# Substitutions in a minibinder against Rho guanine nucleotide exchange factor 19

The target was Rho guanine nucleotide exchange factor 19.

Target sequence: MQTAKFELITSEASYIHSLSIAVDHFMNSRELNECLGPQEKQWLFSKLPEVKDVSERFLLELEERLEEDILLFDVCDIVLRHCPAFRRVYLPYVTNQAYQEQTYQRLQDNAKFPGILAKLEEGPVCQRLPLTSFLILPFQRIMRLKMLVEVSPAAPGPRGRSPGAQTPRRARSMSPRPQVPARRELPHSPAVGASSRLQPSRSAGTGPGPSVRSRRSAPR

Starting binder sequence: EDFEFIFELAENVLKRYQELLYEKSSEDDDKDKEKRKIAKRAVKILARLLELFLDFIEEFLRKKQ

The two are predicted to dock like this:
Amino acid sequence: MQTAKFELITSEASYIHSLSIAVDHFMNSRELNECLGPQEKQWLFSKLPEVKDVSERFLLELEERLEEDILLFDVCDIVLRHCPAFRRVYLPYVTNQAYQEQTYQRLQDNAKFPGILAKLEEGPVCQRLPLTSFLILPFQRIMRLKMLVEVSPAAPGPRGRSPGAQTPRRARSMSPRPQVPARRELPHSPAVGASSRLQPSRSAGTGPGPSVRSRRSAPR
Amino acid sequence: EDFEFIFELAENVLKRYQELLYEKSSEDDDKDKEKRKIAKRAVKILARLLELFLDFIEEFLRKKQ
């Protein structure tokens, strides 16, 4: 179980790095933005910056917990606290995928888009991966939370329980959860729990104090 | 049990959706329209499965306190 928690932290960092490529290298490309209208940009990239921001906040809290007490792996409470944010950004991202694909296909007929995209995809930072491979990453990432549930994924022996329909009558598992926290969380973190320091992207200035991403690019 | 079933469905739908994305446009417009309809339905199913998945995660984590 400790391995799963450590893997959650390290893989979240890697995932955020890939999202940074999608946002900084593709979405914020000047050349790409010159051939995209605002609506096309919104459909193509969806809520990717918000997904990245939520993931960054999640990782920050995980890292703080690790620094406070490496023997108590209470990451479960951290995950639970972040679930409303996960719902807020990941569900719309998934729902938008059809528009994302439609927009991507329509942009193949744009006079400039295919050439600009091919140039960007040749950049060394993206390791020859196409834009579409970055756009699918949020789907894959959120499902990784199951690792917190799976205790022994490599237990090949029979469980002694044929998981047939022997106990499908667990009405309690169908009991409605009386709490509906996701609806209430939206109002109390309208900036996605963002500190005002993350707002440099709002200023749209490439000046100082932005998320310069220089905050530890050194892998350790 | 029920958790594994939801995981398997979500993984299968995601894999199917990735196959549609990777396969790209066909030469036939009618086939391309049909692929878009299938992709839209897959996205709705995936969003619902993701919602159920998050519900299960929250319930599981609450049981652990």

All structures and binding outcomes here came from computation, and none was measured experimentally.

## The middle and end of helix 2

The first candidate was E4D+L50K. The binder's E4 had no stable partner, while its L50 sat against target residues Y90, L91, V94 and I142. After these substitutions, the binder was predicted to hold the target more loosely than the starting design did. It could not be placed on the target with confidence. A lysine charge in a hydrophobic patch was the likeliest cause, although E4D was not tested separately. The starting design remained the running best.

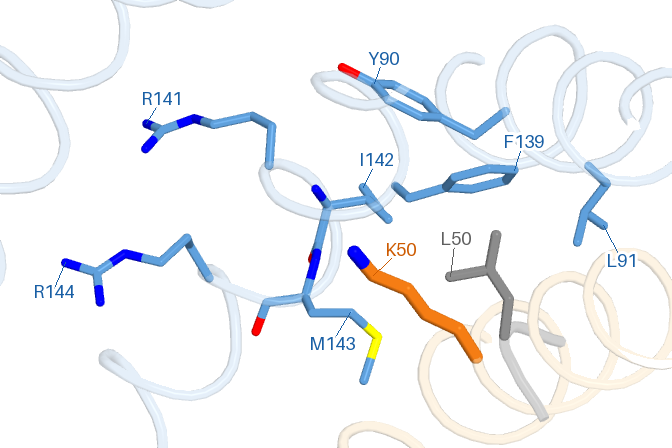
L50K is overlaid on the earlier pose near target Y90, L91 and I142, with the old side chain gray, the new one orange and target residues blue. Dashes in these pictures mark polar contacts in a single prediction; the text goes by what most predictions agree on, which may be fewer bonds.

Next came L46F+K64Y. The binder's L46 had rested on target F139, and its K64 had only grazed target C76. In this variant, modelled recognition of the target was about equal to that of the running best, and neither change was kept. F46 reached target V94, F139 and M143, while Y64 brushed target A154. The binder also shifted, losing the salt bridge from its E11 to target K146 and its packing against target T95 and Y90. The gains and losses may have cancelled.

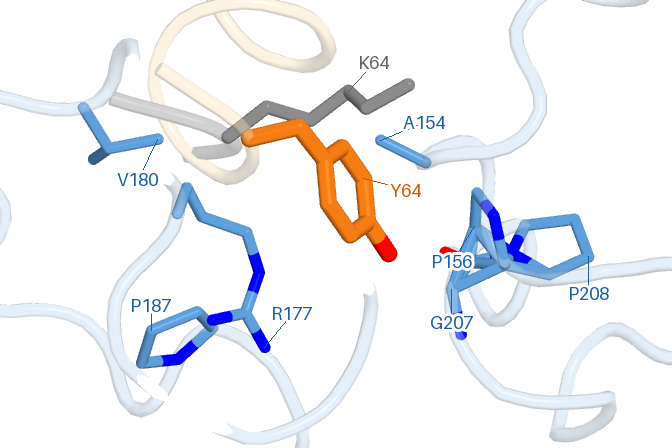
K64Y is shown near target A154 and P156, with the old binder superimposed on the new pose.

I57F replaced an isoleucine in light contact with target V79, C83, L145, K146 and V149. With I57F in place, predicted binding was about the same as for the running best, so isoleucine stayed. The ring settled against target V79, C83, L145 and K146, and in the shifted pose binder F60 reached target E150. However, binder F3, E11 and F53 lost their respective contacts with target V149, K146 and L145. Filling this space apparently came at a price elsewhere.

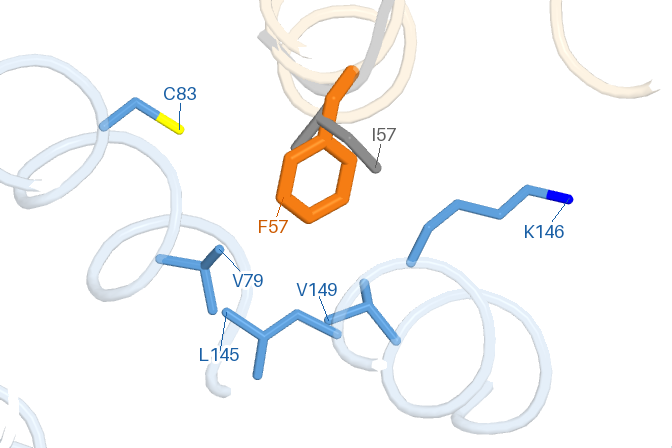
I57F is shown among target V79, C83, L145, K146 and V149, with the old binder superimposed on the new pose.

A47T+L50A changed residues a helical turn apart. The binder's A47 had skimmed target L91, V94 and T95, and its L50 still lay against target Y90, L91, V94 and I142. Here the pair raised predicted binding greatly and became the running best, carried into every later candidate.

T47 made only light contact with target V94 and T95, and A50 now met target F139. The binder moved, bringing F7, A10 and L14 of its helix 1 against target M147, F139 and I136, respectively. The F3, E11 and F53 contacts that I57F had cost the binder were lost here too. A smaller residue at position 50 plausibly let both helices seat better, but neither substitution was tried alone, so the credit belonged to the pair.

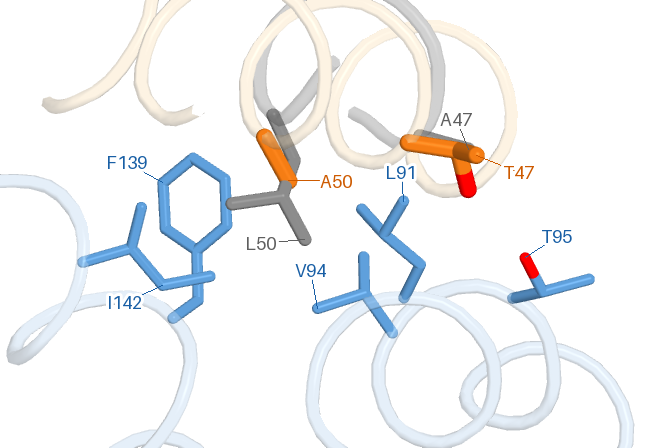
A47T+L50A is shown beside target L91, V94, T95, F139 and I142, with the old binder superimposed on the new pose.

F60D put an acid in place of a ring that had leaned on target V149 and E150. When it was introduced, the computed verdict for binding was essentially no change, and it was not adopted. D60 formed a salt bridge with target K146, while the binder lost hydrogen bonds to target Q100 and Q105 and the contact between its A10 and target M143. The new charge pair may have roughly repaid the lost interactions.

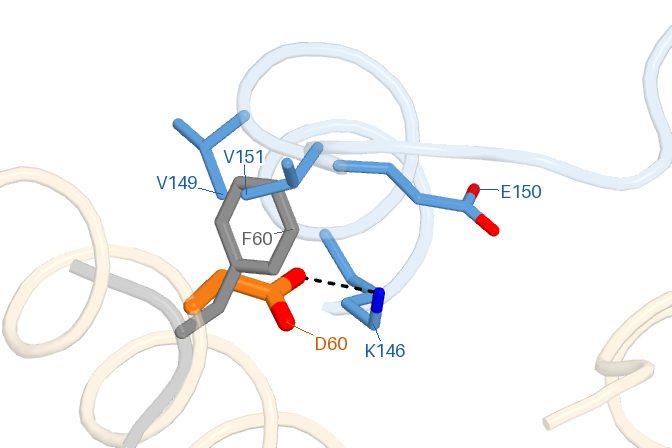
F60D is shown near target K146, V149 and E150, with the old binder superimposed on the new pose.

## Inner faces and edges of the two helices

K15F altered a helix 1 lysine that had no consistent contact with the target. After K15F, the binder was expected to hold on about as tightly as the running best, which stayed as it was. The phenylalanine lay against target R184, but this contact outside the main binding surface seemed to add little.

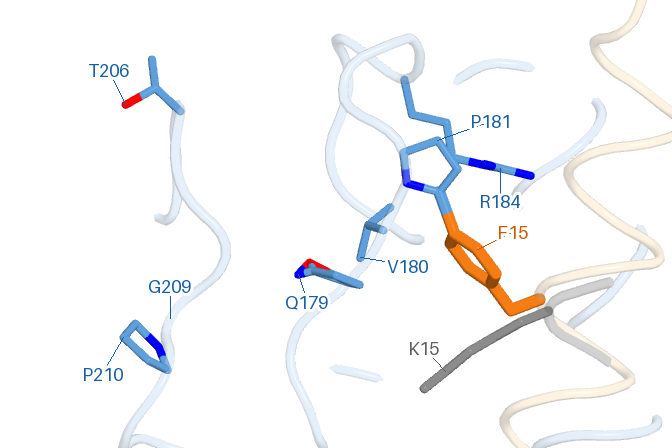
K15F is shown with target V180, P181 and R184.

V43Y enlarged a helix 2 valine that had nestled against target T95, Q97 and A98. In the V43Y variant, predicted recognition was far poorer than in the running best. No reliable bound arrangement emerged, so there were no new contacts to inspect. The valine probably occupied a space too tight for an aromatic ring.

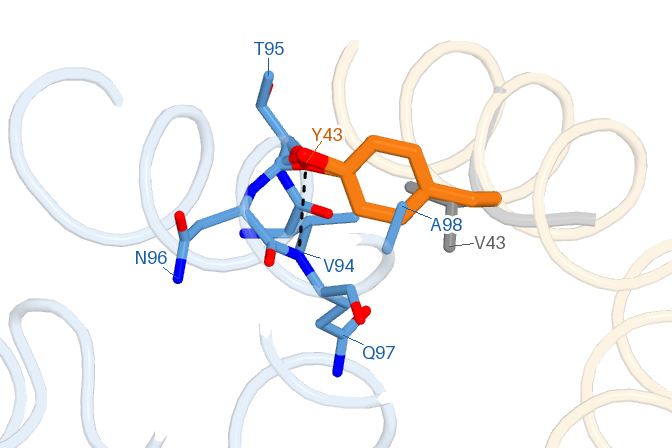
V43Y is shown against target T95, Q97 and A98.

E51I exchanged a helix 2 glutamate that had lain alongside target L91. With E51I in place, computed binding was much weaker than for the running best. Isoleucine still touched target L91. Elsewhere, binder K35 gained packing against target Q105, and binder Y22 lost its hydrogen bond to target T132. These small differences did not explain so large a drop, but a hydrophobic neighbour evidently did not guarantee that a hydrophobic replacement would help.

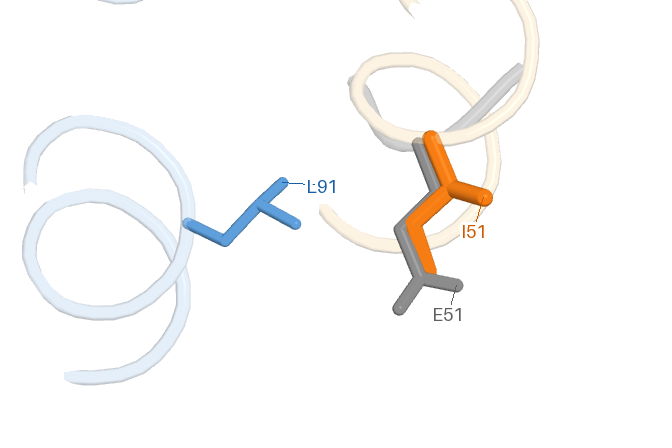
E51I is shown next to target L91.

Y17M replaced a helix 1 tyrosine that had fitted against target Q97, E101 and I136, with hydrogen bonds to the target's Q97 backbone and to its Q100. Here Y17M lowered predicted binding sharply. The binder's position on the target became uncertain. Methionine offered hydrophobic bulk but neither a rigid ring nor a hydroxyl, which suggested that the site depended on tyrosine's combination of packing and hydrogen bonding.

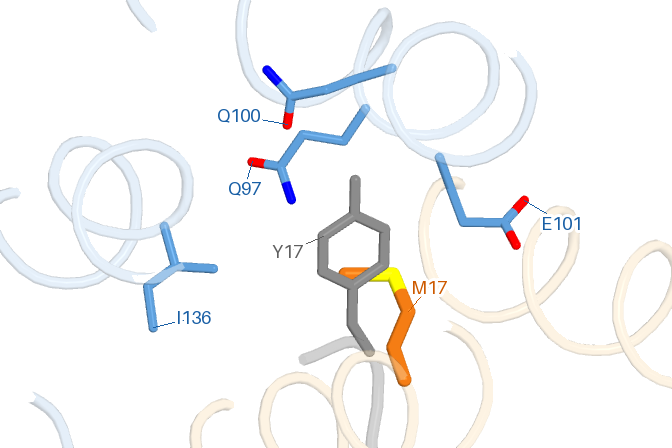
Y17M is overlaid on the earlier pose among target Q97, Q100, E101 and I136.

E19R reversed the charge of a helix 1 residue that had only brushed target G207. Once it was introduced, the modelled verdict was severe impairment. R19 found no lasting partner, and binder R36 gained a contact with target Q102. The contacts did not account for the loss, although altered charge balance within the binder was one possibility.

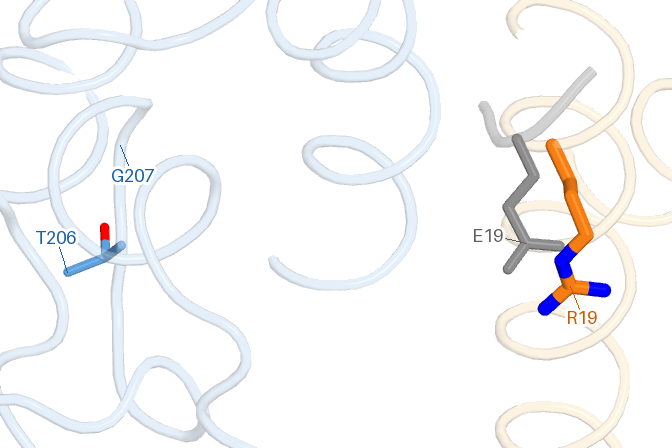
E19R is shown near target T206 and G207.

L14E+Y22I also changed helix 1. The binder's L14 had pressed against target I136, F139 and Q140, while its Y22 had covered target P130 and T132 and hydrogen-bonded to the latter. After both substitutions, the predicted grip was about as tight as that of the running best, and the pair was not carried forward.

E14 kept the leucine's partners and added a hydrogen bond to target Q140, whereas I22 only grazed target Q105 and T132. Binder Q18 gained a hydrogen bond to the backbone of target T132, and binder Y17 lost its bond to target Q100. Glutamate's methylene groups may have stood in for leucine, though opposing effects of the two substitutions could not be excluded.

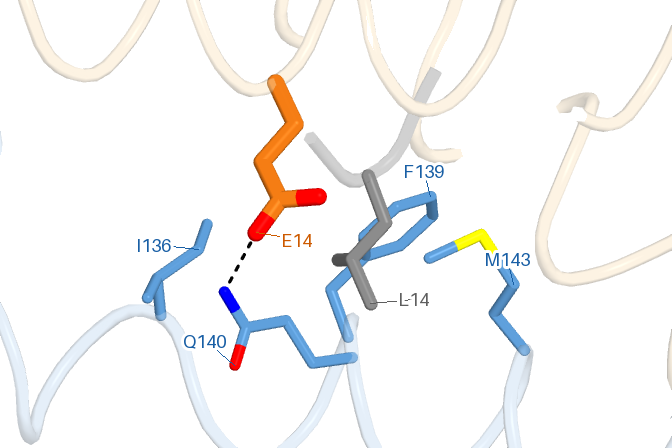
L14E is shown with target I136, F139, Q140 and M143.

## The contact face of helix 2

In V43F+T47N, the binder's valine had been tucked against target T95, Q97 and A98, and its threonine had lightly touched target V94 and T95. In this variant, computed recognition was much poorer than in the running best. No dependable placement was found. The resemblance to V43Y pointed to crowding by a ring at position 43, although T47N might have contributed.

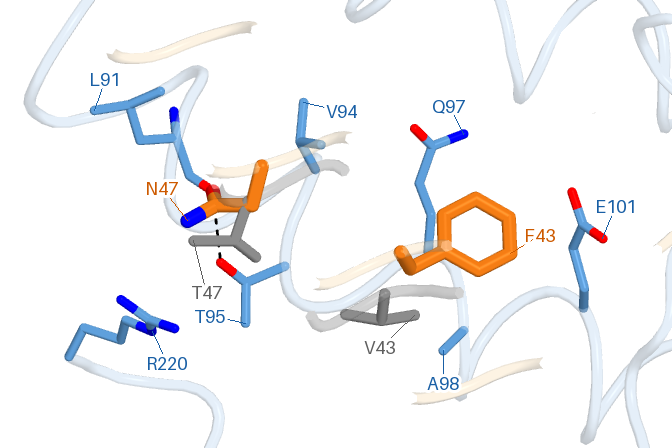
V43F+T47N is shown beside target V94, T95, Q97 and A98.

F60R returned to the binder phenylalanine that had rested on target V149 and E150. With F60R in place, binding was predicted to be far weaker than for the running best. Arginine made no stable contact and the binder shifted. Its F7 left target M147, and hydrogen bonds from its Y17 to target Q100 and from its L20 backbone to target Q105 disappeared. Since aspartate had been tolerated, loss of the ring alone seemed an insufficient explanation. Aspartate could compensate by pairing with target K146, whereas arginine may have been repelled by it.

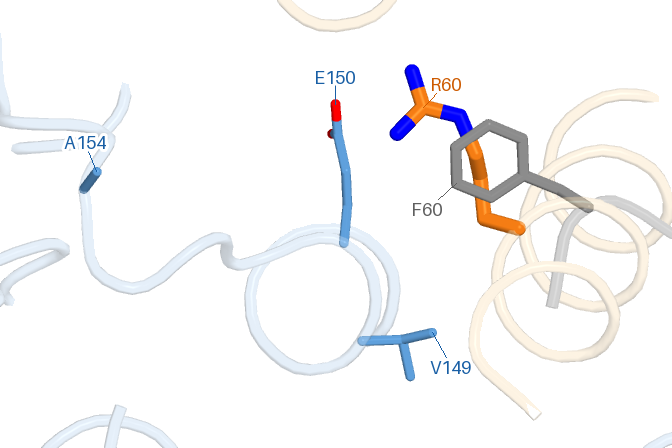
F60R is shown near target V149, E150 and A154.

L54E replaced a binder leucine that had sat among target F86, R87, L91 and I142. Here L54E lowered expected binding steeply. The modelling gave no trustworthy complex. Despite the positive charge of target R87, the site was largely hydrophobic, and stripping water from a carboxylate to bury it there was probably too costly.

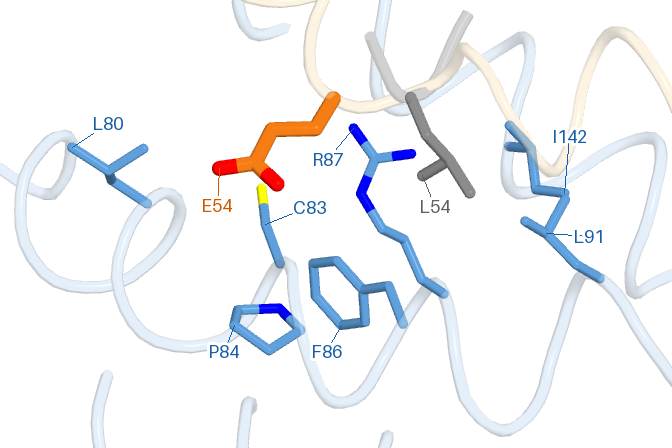
L54E is overlaid on the earlier pose among target F86, R87, L91 and I142.

## The end of helix 1

Y22E changed the binder tyrosine that had lain over target P130 and T132 and hydrogen-bonded to that threonine. When it was introduced, the predicted verdict was improvement, and this candidate became the running best. E22 retained both the packing and the hydrogen bond with target T132 but gave up target P130. The ring therefore looked dispensable, consistent with the neutral result of L14E+Y22I. Glutamate may have suited this edge by keeping the bond that isoleucine lacked while being better solvated than tyrosine, though the contacts alone did not explain the gain.

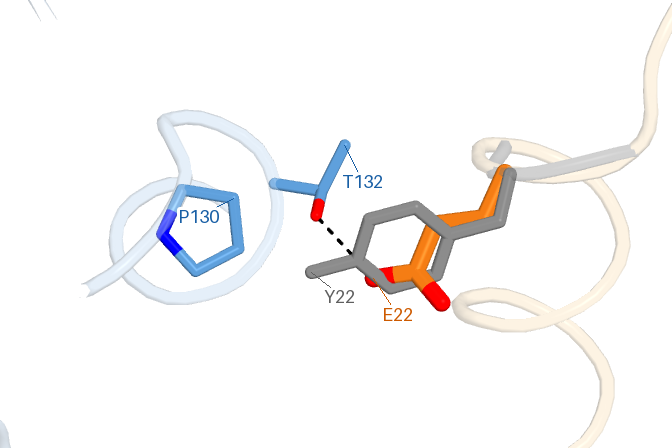
Y22E is shown beside target P130 and T132, with the old binder superimposed on the new pose.

## The whole interface

The best design overall was Y22E+A47T+L50A, with a confidently modelled interface and far better predicted binding than the starting design.

Final binder sequence: EDFEFIFELAENVLKRYQELLEEKSSEDDDKDKEKRKIAKRAVKILTRLAELFLDFIEEFLRKKQ

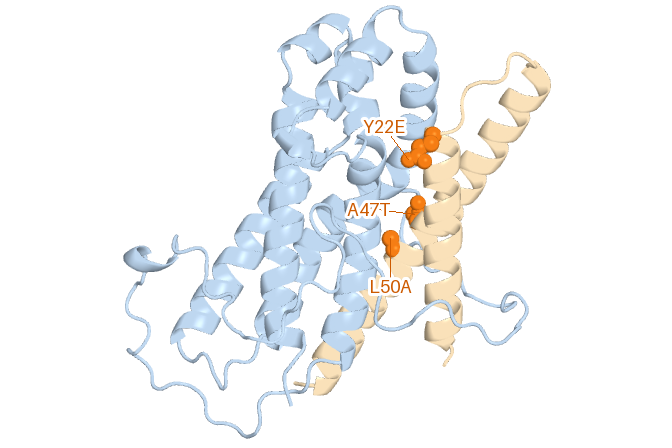
The final complex is shown with the target pale blue, the binder pale orange and the side chains from Y22E+A47T+L50A as orange spheres.

The predictions favored a binder that covered the target's hydrophobic stretch of I136, F139, I142 and M143 with both helices, using F7, A10 and L14 on one and L46, L49, A50 and F53 on the other. Further along, binder L61 met target C76, V79 and L80, and binder D55 and E58 formed salt bridges with target R87. Residues in and around the binder's loop hydrogen-bonded to target Q105. Many of these positions were never varied.

Among the binder positions tested, the predictions favored a hydrogen-bonding tyrosine at 17, a compact valine at 43, a hydrophobic leucine at 54, and a small alanine at 50 together with threonine at 47. They also preferred glutamate at 22 and, for less clear reasons, at 19 and 51, while position 60 accepted phenylalanine or aspartate. Added aromatic rings at 15, 57, or 46 and 64 together brought no net benefit. The changes to avoid, by these predictions, were replacing Y17 with methionine, a ring at 43, arginine at 19 or 60, isoleucine at 51, and a buried charge at 54 or, probably, at 50.